# Fitting a minibinder to bacterial holo-[acyl-carrier-protein] synthase

This site on bacterial holo-[acyl-carrier-protein] synthase poses a problem of mixed chemistry. Arginines and a lysine, which prefer water or a polar partner, lie among aromatic rings that prefer to be covered, and a binder has to accommodate both. All structures and binding outcomes here come from computation rather than measurement.

Target sequence: MRGEGVEPVAGDRVAQQQLNPPDCDRRALRYTLMKIIAHGIDLVDFPRLETLIRRHGERFLNRVFTEREQSDADSVRNRIEKLAGRFAAKEAVLKLIGTGWRGKIAWTDIEIVNNPTGQPVVKTSGEVRRIADKAGIEQITLSITHTANFAIASAVAVAEAG

Starting minibinder, 92 residues: SEEDKIDDVDGYVEPSGSGDRPYRAVLKLTKKSGKELFMTVDMDGKSFSEVRKLAQEMLEAAKELGADPDEVLAALLQLQADLNEAEDEEEQ

A model of the two together, with the target as the first chain:
């Protein structure tokens, strides 16, 4: 059983449920043991991100953020807060996969979207997805928080215990 | 002095010379005085992996020369995009 199209959720208790098999319907009992195999964390200062966007404009935005991420940020009152949280999340994921600049990595290979309950989740594509698959990463879970001046993101990679 | 400080960093790929891959990766540093420094990697005769390693060394050298790490990041993003595009075109 392998995770597909990783849609991680925030928190340490992601996607794993403890079961007591002798007390359950044997035909209905299914579970996968998962372990944490990597972690990334990053902090993004709002004024510095604002300066980058001001100096480099749409070219910078398009190199870092997908069209959907830019549209999402434009639809909220605190645009820089939304962008900074997602920037930090992308940095955290890049640290988590640990390859540095190798292959055809693009920052838009990492996309942060809200699920229907409003929680941020990460999608990977392109070279980032290839690297994650090769590393055995089944799921990446994400947590984002912020203050008035910066955002912090934490990402945790989960794999099947083997 | 203030005029010797690095004000801008720009990264790109441009045509150069001849050969099978007649391009070079460039990192341009601009001082507040307006003076420009160039670091380059000829791409002919090198794999894309080698070019990326050398480009990353140029980006680190820019930081050692006093470039703002945020401006170096912006240049890295541009070089990544340009190199990815060049590699994609060869694979077609």
């Amino acid at each position: 059983m392998r995770g597909e199209g990783v849609e991680p959720v925030a928190g340490d208790r992601v996607a794993q449920q403890q079961l007591n098999p002798p007390d359950c319907d044997r035909r209905a009992l299914r579970y996968t043991l998962m372990k944490i195999i990597a972690h990334g964390i990053d902090l993004v200062d709002f004024p510095r991100l604002e300066t980058l966007i001001r100096r480099h404009g749409e070219r910078f935005l398009n190199r870092v953020f997908t069209e959907r991420e830019q549209s999402d940020a434009d639809s909220v009152r605190n645009r820089i807060e939304k962008l900074a949280g997602r920037f930090a999340a992308k940095e955290a994921v890049l640290k988590l996969i640990g390859t540095g600049w190798r292959g055809k990595i693009a920052w838009t290979d990492i996309e942060i979207v809200n699920n229907p309950t409003g929680q941020p989740v990460v999608k990977t594509s392109g070279e980032v997805r290839r690297i994650a698959d090769k590393a055995g990463i089944e799921q990446i879970t994400l947590s984002i928080t912020h203050t008035a001046n910066f955002a912090i993101a934490s990402a945790v990679a989960v794999a099947e215990a083997g | 002095s203030e005029e010797d400080k690095i004000d801008d960093v720009d990264g790109y790929v441009e045509p150069s010379g001849s050969g099978d891959r007649p391009y070079r990766a460039v990192l341009k540093l601009t001082k507040k005085s307006g003076k420009e420094l160039f670091m380059t990697v000829d791409m002919d005769g090198k794999s894309f992996s080698e070019v990326r390693k050398l480009a990353q060394e140029m980006l680190e050298a820019a930081k050692e020369l006093g470039a703002d790490p945020d401006e170096v990041l912006a240049a890295l993003l541009q070089l990544q995009a340009d190199l990815n595009e060049a590699e994609d075109e060869e694979e077609q």

The binder lays its second helix across a helical surface of the target and along a loop that includes the target's W101 and K104. Binder helix 1 meets the same loop, and strand 1 reaches the target's R55. Each variant makes one swap in the best design so far and is compared with it.

## Helix 2, from the target's helices to its loop

With A74→M, in binder helix 2, computed binding goes up. Alanine touches only the target's H56, whereas methionine also reaches R59 and F60. Its long, flexible side chain probably fills space that a methyl group leaves open. Farther along, binder L79 comes into contact with target W101. M74 is carried forward.

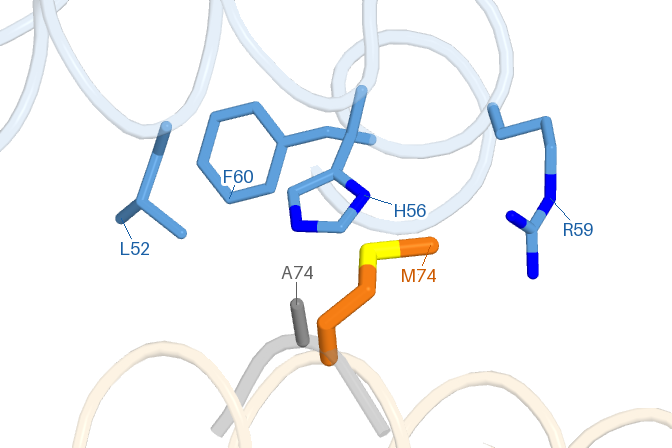
A74→M beside target L52, H56, R59 and F60, with the old side chain gray, the new one orange and target residues blue. Here and below, any dashes link polar atoms that lie close in one sampled model; only those that persist from model to model count as bonds in the text.

E87→W, near the end of helix 2, is strongly disfavored by the calculation. Glutamate lies against the target's K104, which tryptophan only grazes. Helix 1 contacts change too: binder F48 meets the loop, R52 moves its backbone hydrogen bond from target G103 to W101, and binder Q56 loses its own to W101. A bulky neutral ring seems a poor substitute for an acid beside this lysine.

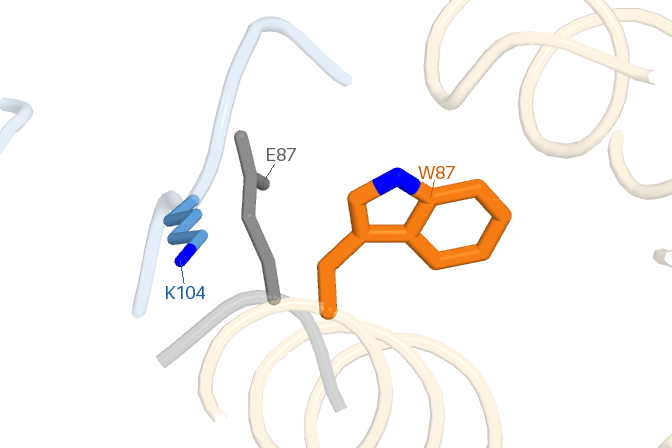
E87→W next to target K104.

Predicted affinity is much lower for N84→D, one turn earlier. Asparagine hydrogen-bonds to the backbone of target K104 and I105; aspartate still touches K104 but forms neither bond. The two are nearly the same shape, so the likely cause is the missing amide NH2, which can donate to backbone carbonyls as a carboxylate cannot.

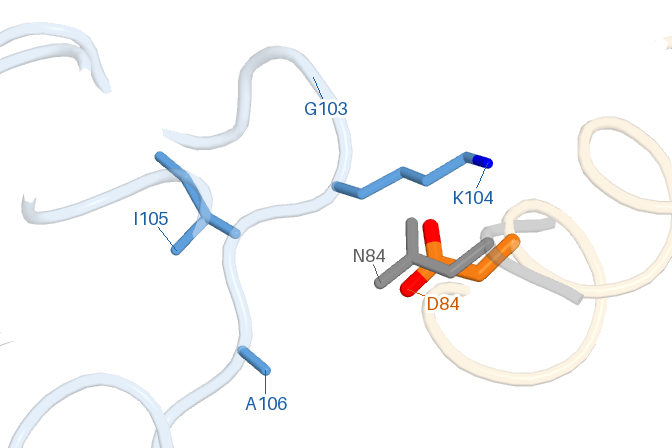
N84→D at the target loop residues G103, K104, I105 and A106.

At the beginning of helix 2, D70→T sends computed binding sharply down. Aspartate rests against target R48 and L52 and forms a salt bridge with the arginine. Threonine keeps only L52, which suggests that the charge pair helps hold this end of the helix. Binder Q56 and N84 also lose hydrogen bonds to the target loop.

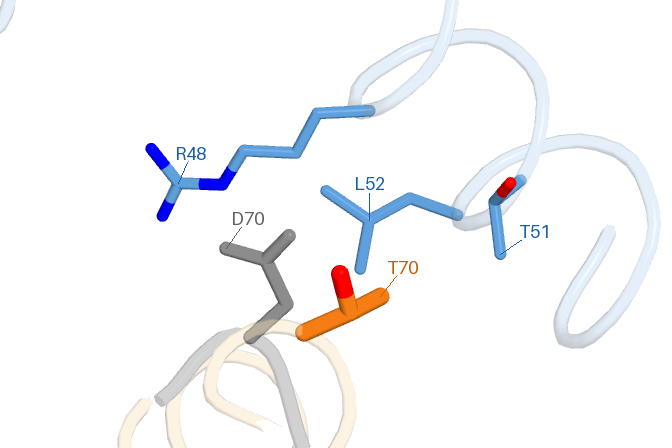
D70→T with target R48, T51 and L52.

## Around the target's W101

Q80→I, in the middle of helix 2, leaves predicted affinity about where it was. Isoleucine keeps glutamine's contact with target W101 and adds W107, but other contacts disappear, including the salt bridge from binder D8 to target R55. Gains and losses may cancel, and Q80 stays.

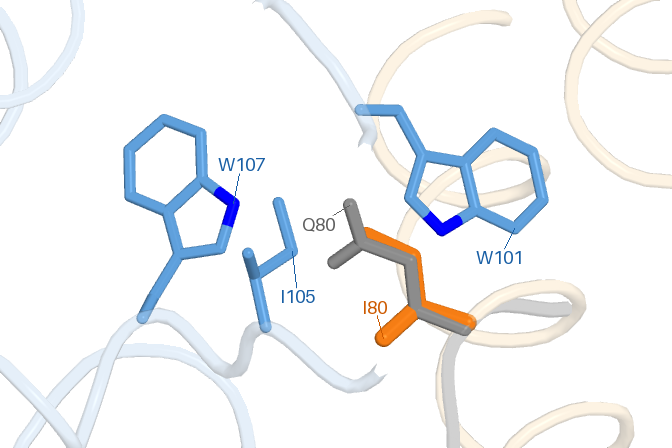
Q80→I among target W101, I105 and W107.

The calculation heavily disfavors the neighboring swap, L79→K. Leucine sits against target W101, but with lysine the complex has no reliable modelled arrangement, so there are no new contacts to read. One possibility is that this position is too enclosed for a charge.

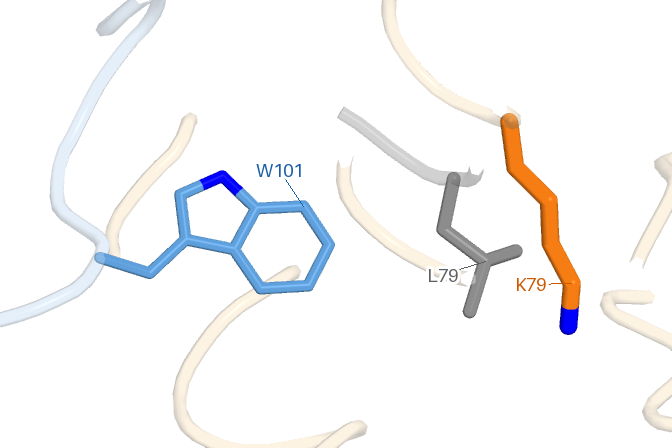
L79→K near target W101, with the variant laid onto the earlier design's pose.

For L76→K, a turn back along the helix, predicted affinity is higher. Both side chains lie against target W101, and binder Q56 actually loses its contact and hydrogen bond with that residue, so the contacts alone do not explain the gain. Lysine may offer the ring its methylene chain while placing its charge in water or near the aromatic face. K76 joins M74 in the best design so far.

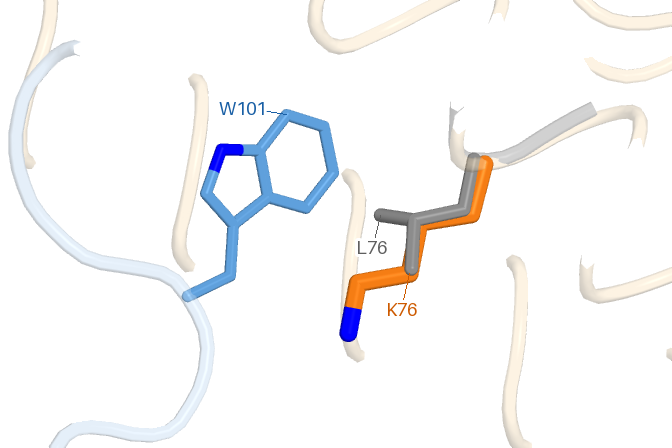
L76→K alongside target W101.

## The loop backbone and the arginine-rich helices

N84→D, now made with K76 present, again brings computed binding far down. As before, contact with target K104 survives while the hydrogen bonds to the K104 and I105 backbone vanish. The same loss in both backgrounds strengthens the inference that the loop needs a donor here.

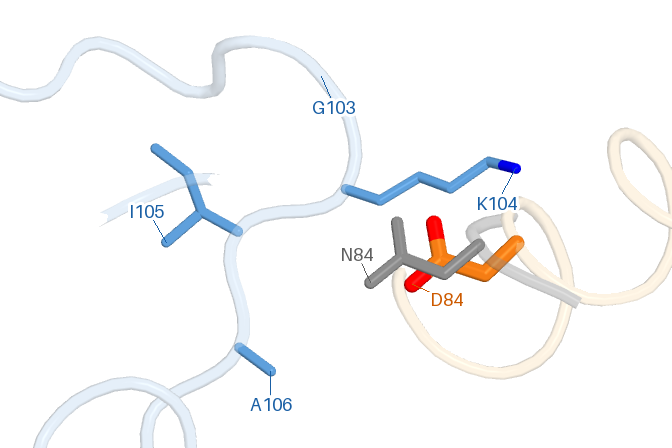
N84→D facing target G103, K104, I105 and A106.

Shortening an acid early in helix 2, E71→D, makes little difference to computed binding. Aspartate reproduces glutamate's packing and salt bridge with target R55 and its hydrogen bond to H56. Either length apparently reaches these partners, and E71 is retained.

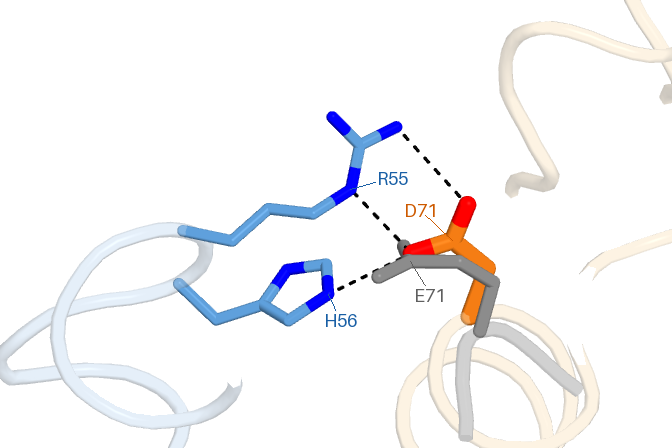
E71→D with target R55 and H56.

Q78→D, midway along helix 2, is favored by the calculation. Glutamine offers a hydrogen bond to target R63, while aspartate lies against R63 and forms salt bridges with both it and R59. A negative charge plausibly suits this pair of arginines better than a neutral amide does. The best design so far now carries M74, K76 and D78.

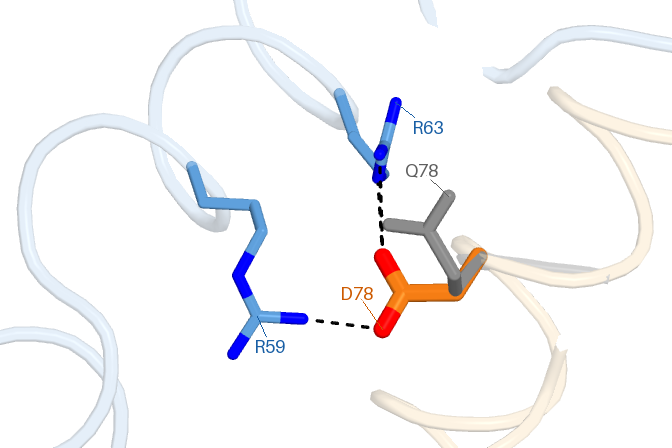
Q78→D beside target R59 and R63.

Next door, L77→E gives a far lower predicted affinity. Leucine nestles among target F60, R63, V64 and W107. Glutamate keeps R63 and W107, even hydrogen-bonding to the latter, but gives up F60 and V64. Binder Q80 gains hydrogen bonds to the target loop while N84 loses its own. The new polar contacts probably cannot repay the cost of putting a charge in a largely hydrophobic pocket.

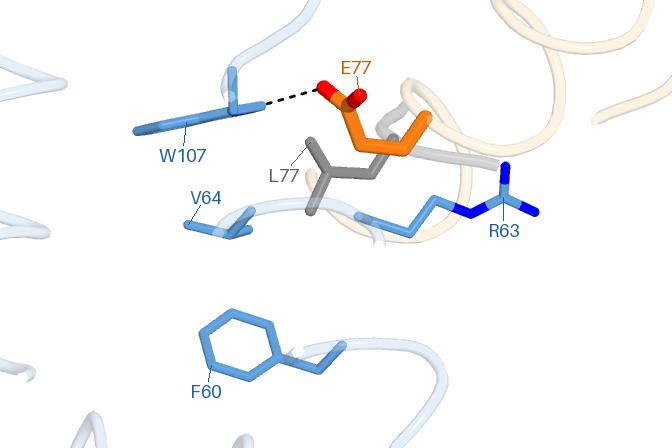
L77→E among target F60, R63, V64 and W107.

## The binder's first strand and an outlying loop

Computed binding is essentially unchanged by D7→E in strand 1. Either acid makes only marginal contact with target R55, so the extra methylene seems to have little to act on. The design keeps D7.

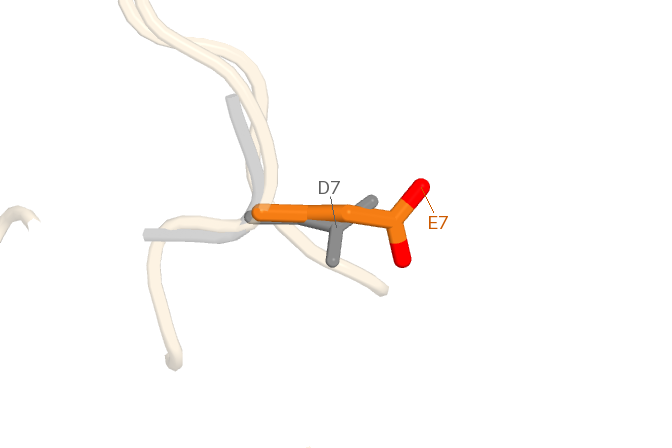
D7→E, with no target residue close enough to be drawn.

The calculation is similarly indifferent to G17→S, in a binder loop. Neither glycine nor serine makes persistent contact with the target, which fits the neutral result, and the swap is not kept.

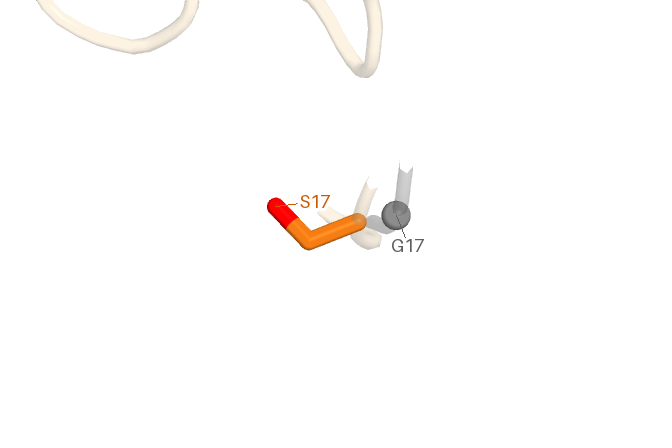
G17→S, with no target residue within drawing range.

## The contact face of helix 2

With K76→N, computed binding goes down. Asparagine still touches target W101, but binder A55, L59 and L79 all lose that ring. New contacts from binder Q56 to W101 and from binder R52 to target R102 apparently do not compensate. Taken with the leucine result, this suggests that position 76 benefits from both a long carbon chain and a positive tip.

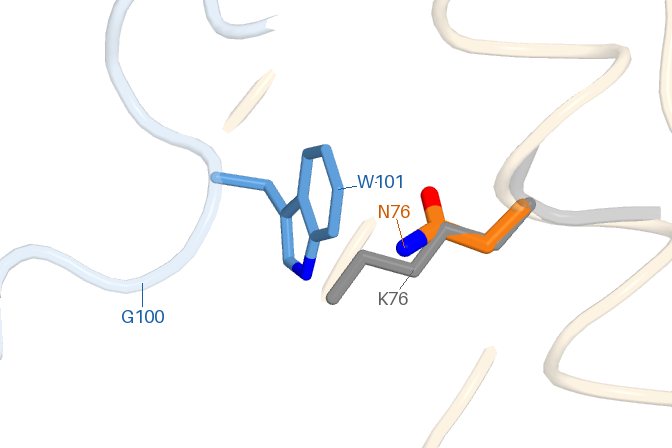
K76→N near target G100 and W101.

Predicted affinity holds about steady for D88→E, late in helix 2. Both acids form a salt bridge with target K104. Glutamate adds packing against that lysine, while binder L79 loses touch with target W101. Side-chain length seems unimportant here, and D88 remains.

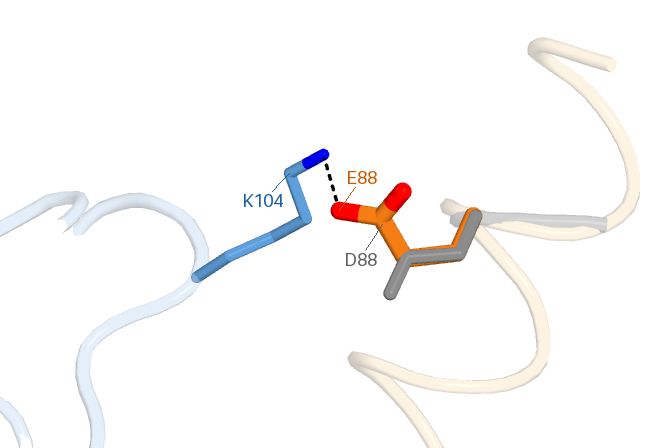
D88→E next to target K104.

M74→V drives computed binding steeply down. Methionine spans target H56, R59 and F60, whereas the valine variant cannot be placed on the target with confidence. Shorter reach is unlikely to be the whole story, since the smaller alanine does give a defined interface. Valine's branching near the backbone may also crowd the site or weaken the helix.

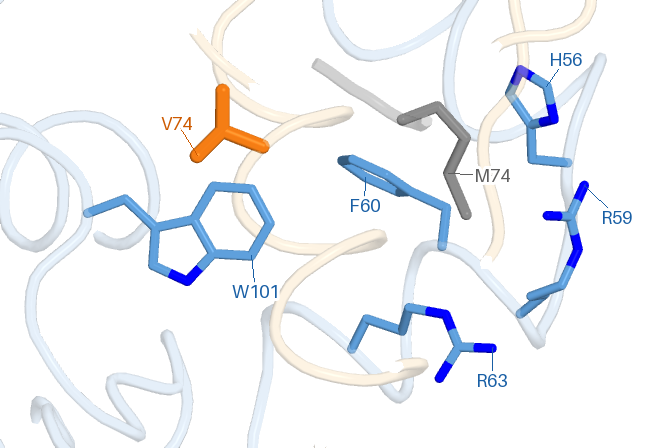
M74→V laid onto the earlier design's pose, with target H56, R59, F60, R63 and W101.

Q80→W is neither clearly favored nor disfavored by the calculation. Tryptophan maintains contact with target W101 and adds a hydrogen bond to the G103 backbone. Around it, W101 changes partners, gaining binder L73, L77 and a backbone hydrogen bond with K76, but losing binder R52, A55 and L59. This looks like an even trade between the two helices, and Q80 is kept.

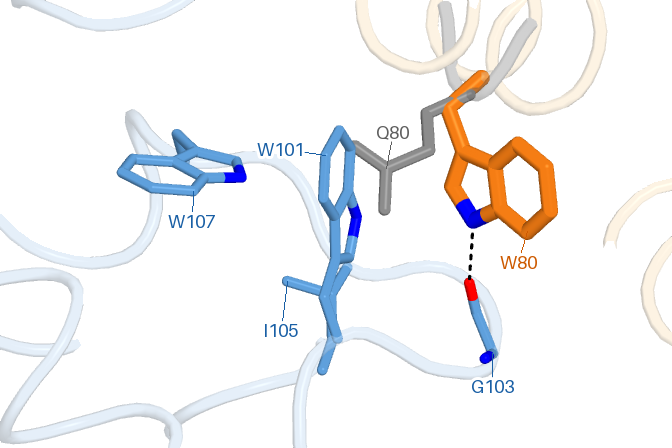
Q80→W among target W101, G103, I105 and W107.

## The whole interface

The best design overall combines A74→M, L76→K and Q78→D. Its predicted affinity is far higher than that of the start, and its interface is modelled with confidence.

Final sequence: SEEDKIDDVDGYVEPSGSGDRPYRAVLKLTKKSGKELFMTVDMDGKSFSEVRKLAQEMLEAAKELGADPDEVLMAKLDLQADLNEAEDEEEQ

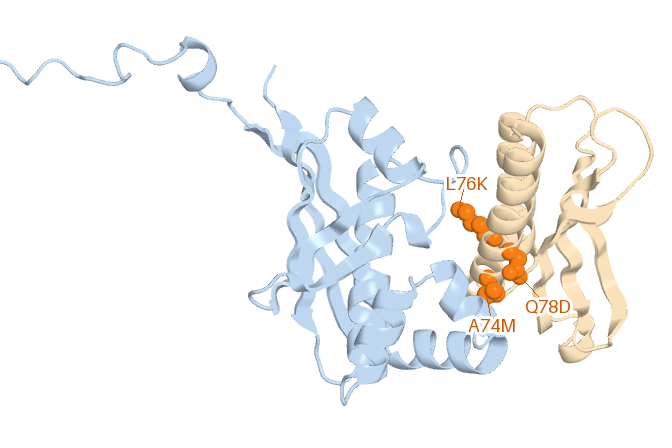
The final complex, with the target pale blue, the binder pale orange and the side chains changed by A74→M, L76→K and Q78→D as orange spheres.

The predictions favor a binder whose helix 2 presents a hydrophobic center flanked by acids. The center wants a long, flexible methionine at 74 for the target's H56, R59 and F60, and leucine at 77 for the pocket lined by F60, V64 and W107. Acids are favored at binder positions 70, facing target R48, and 78, facing target R59 and R63. Either aspartate or glutamate serves at 71 and 88.

At the target loop, the predictions favor binder K76 and L79 against W101, asparagine at 84 for the backbone, and glutamate at 87 beside target K104. Binder position 80 accepts quite different side chains, and the small changes tried at 7 and 17 are neutral. The swaps to avoid are those that put a charge at 77 or 79, valine at 74, asparagine at 76, or threonine and tryptophan in place of the acids at 70 and 87. Although the site is positively charged, an acid is disfavored where it replaces the pocket-filling leucine at 77 or the hydrogen-bond donor at 84.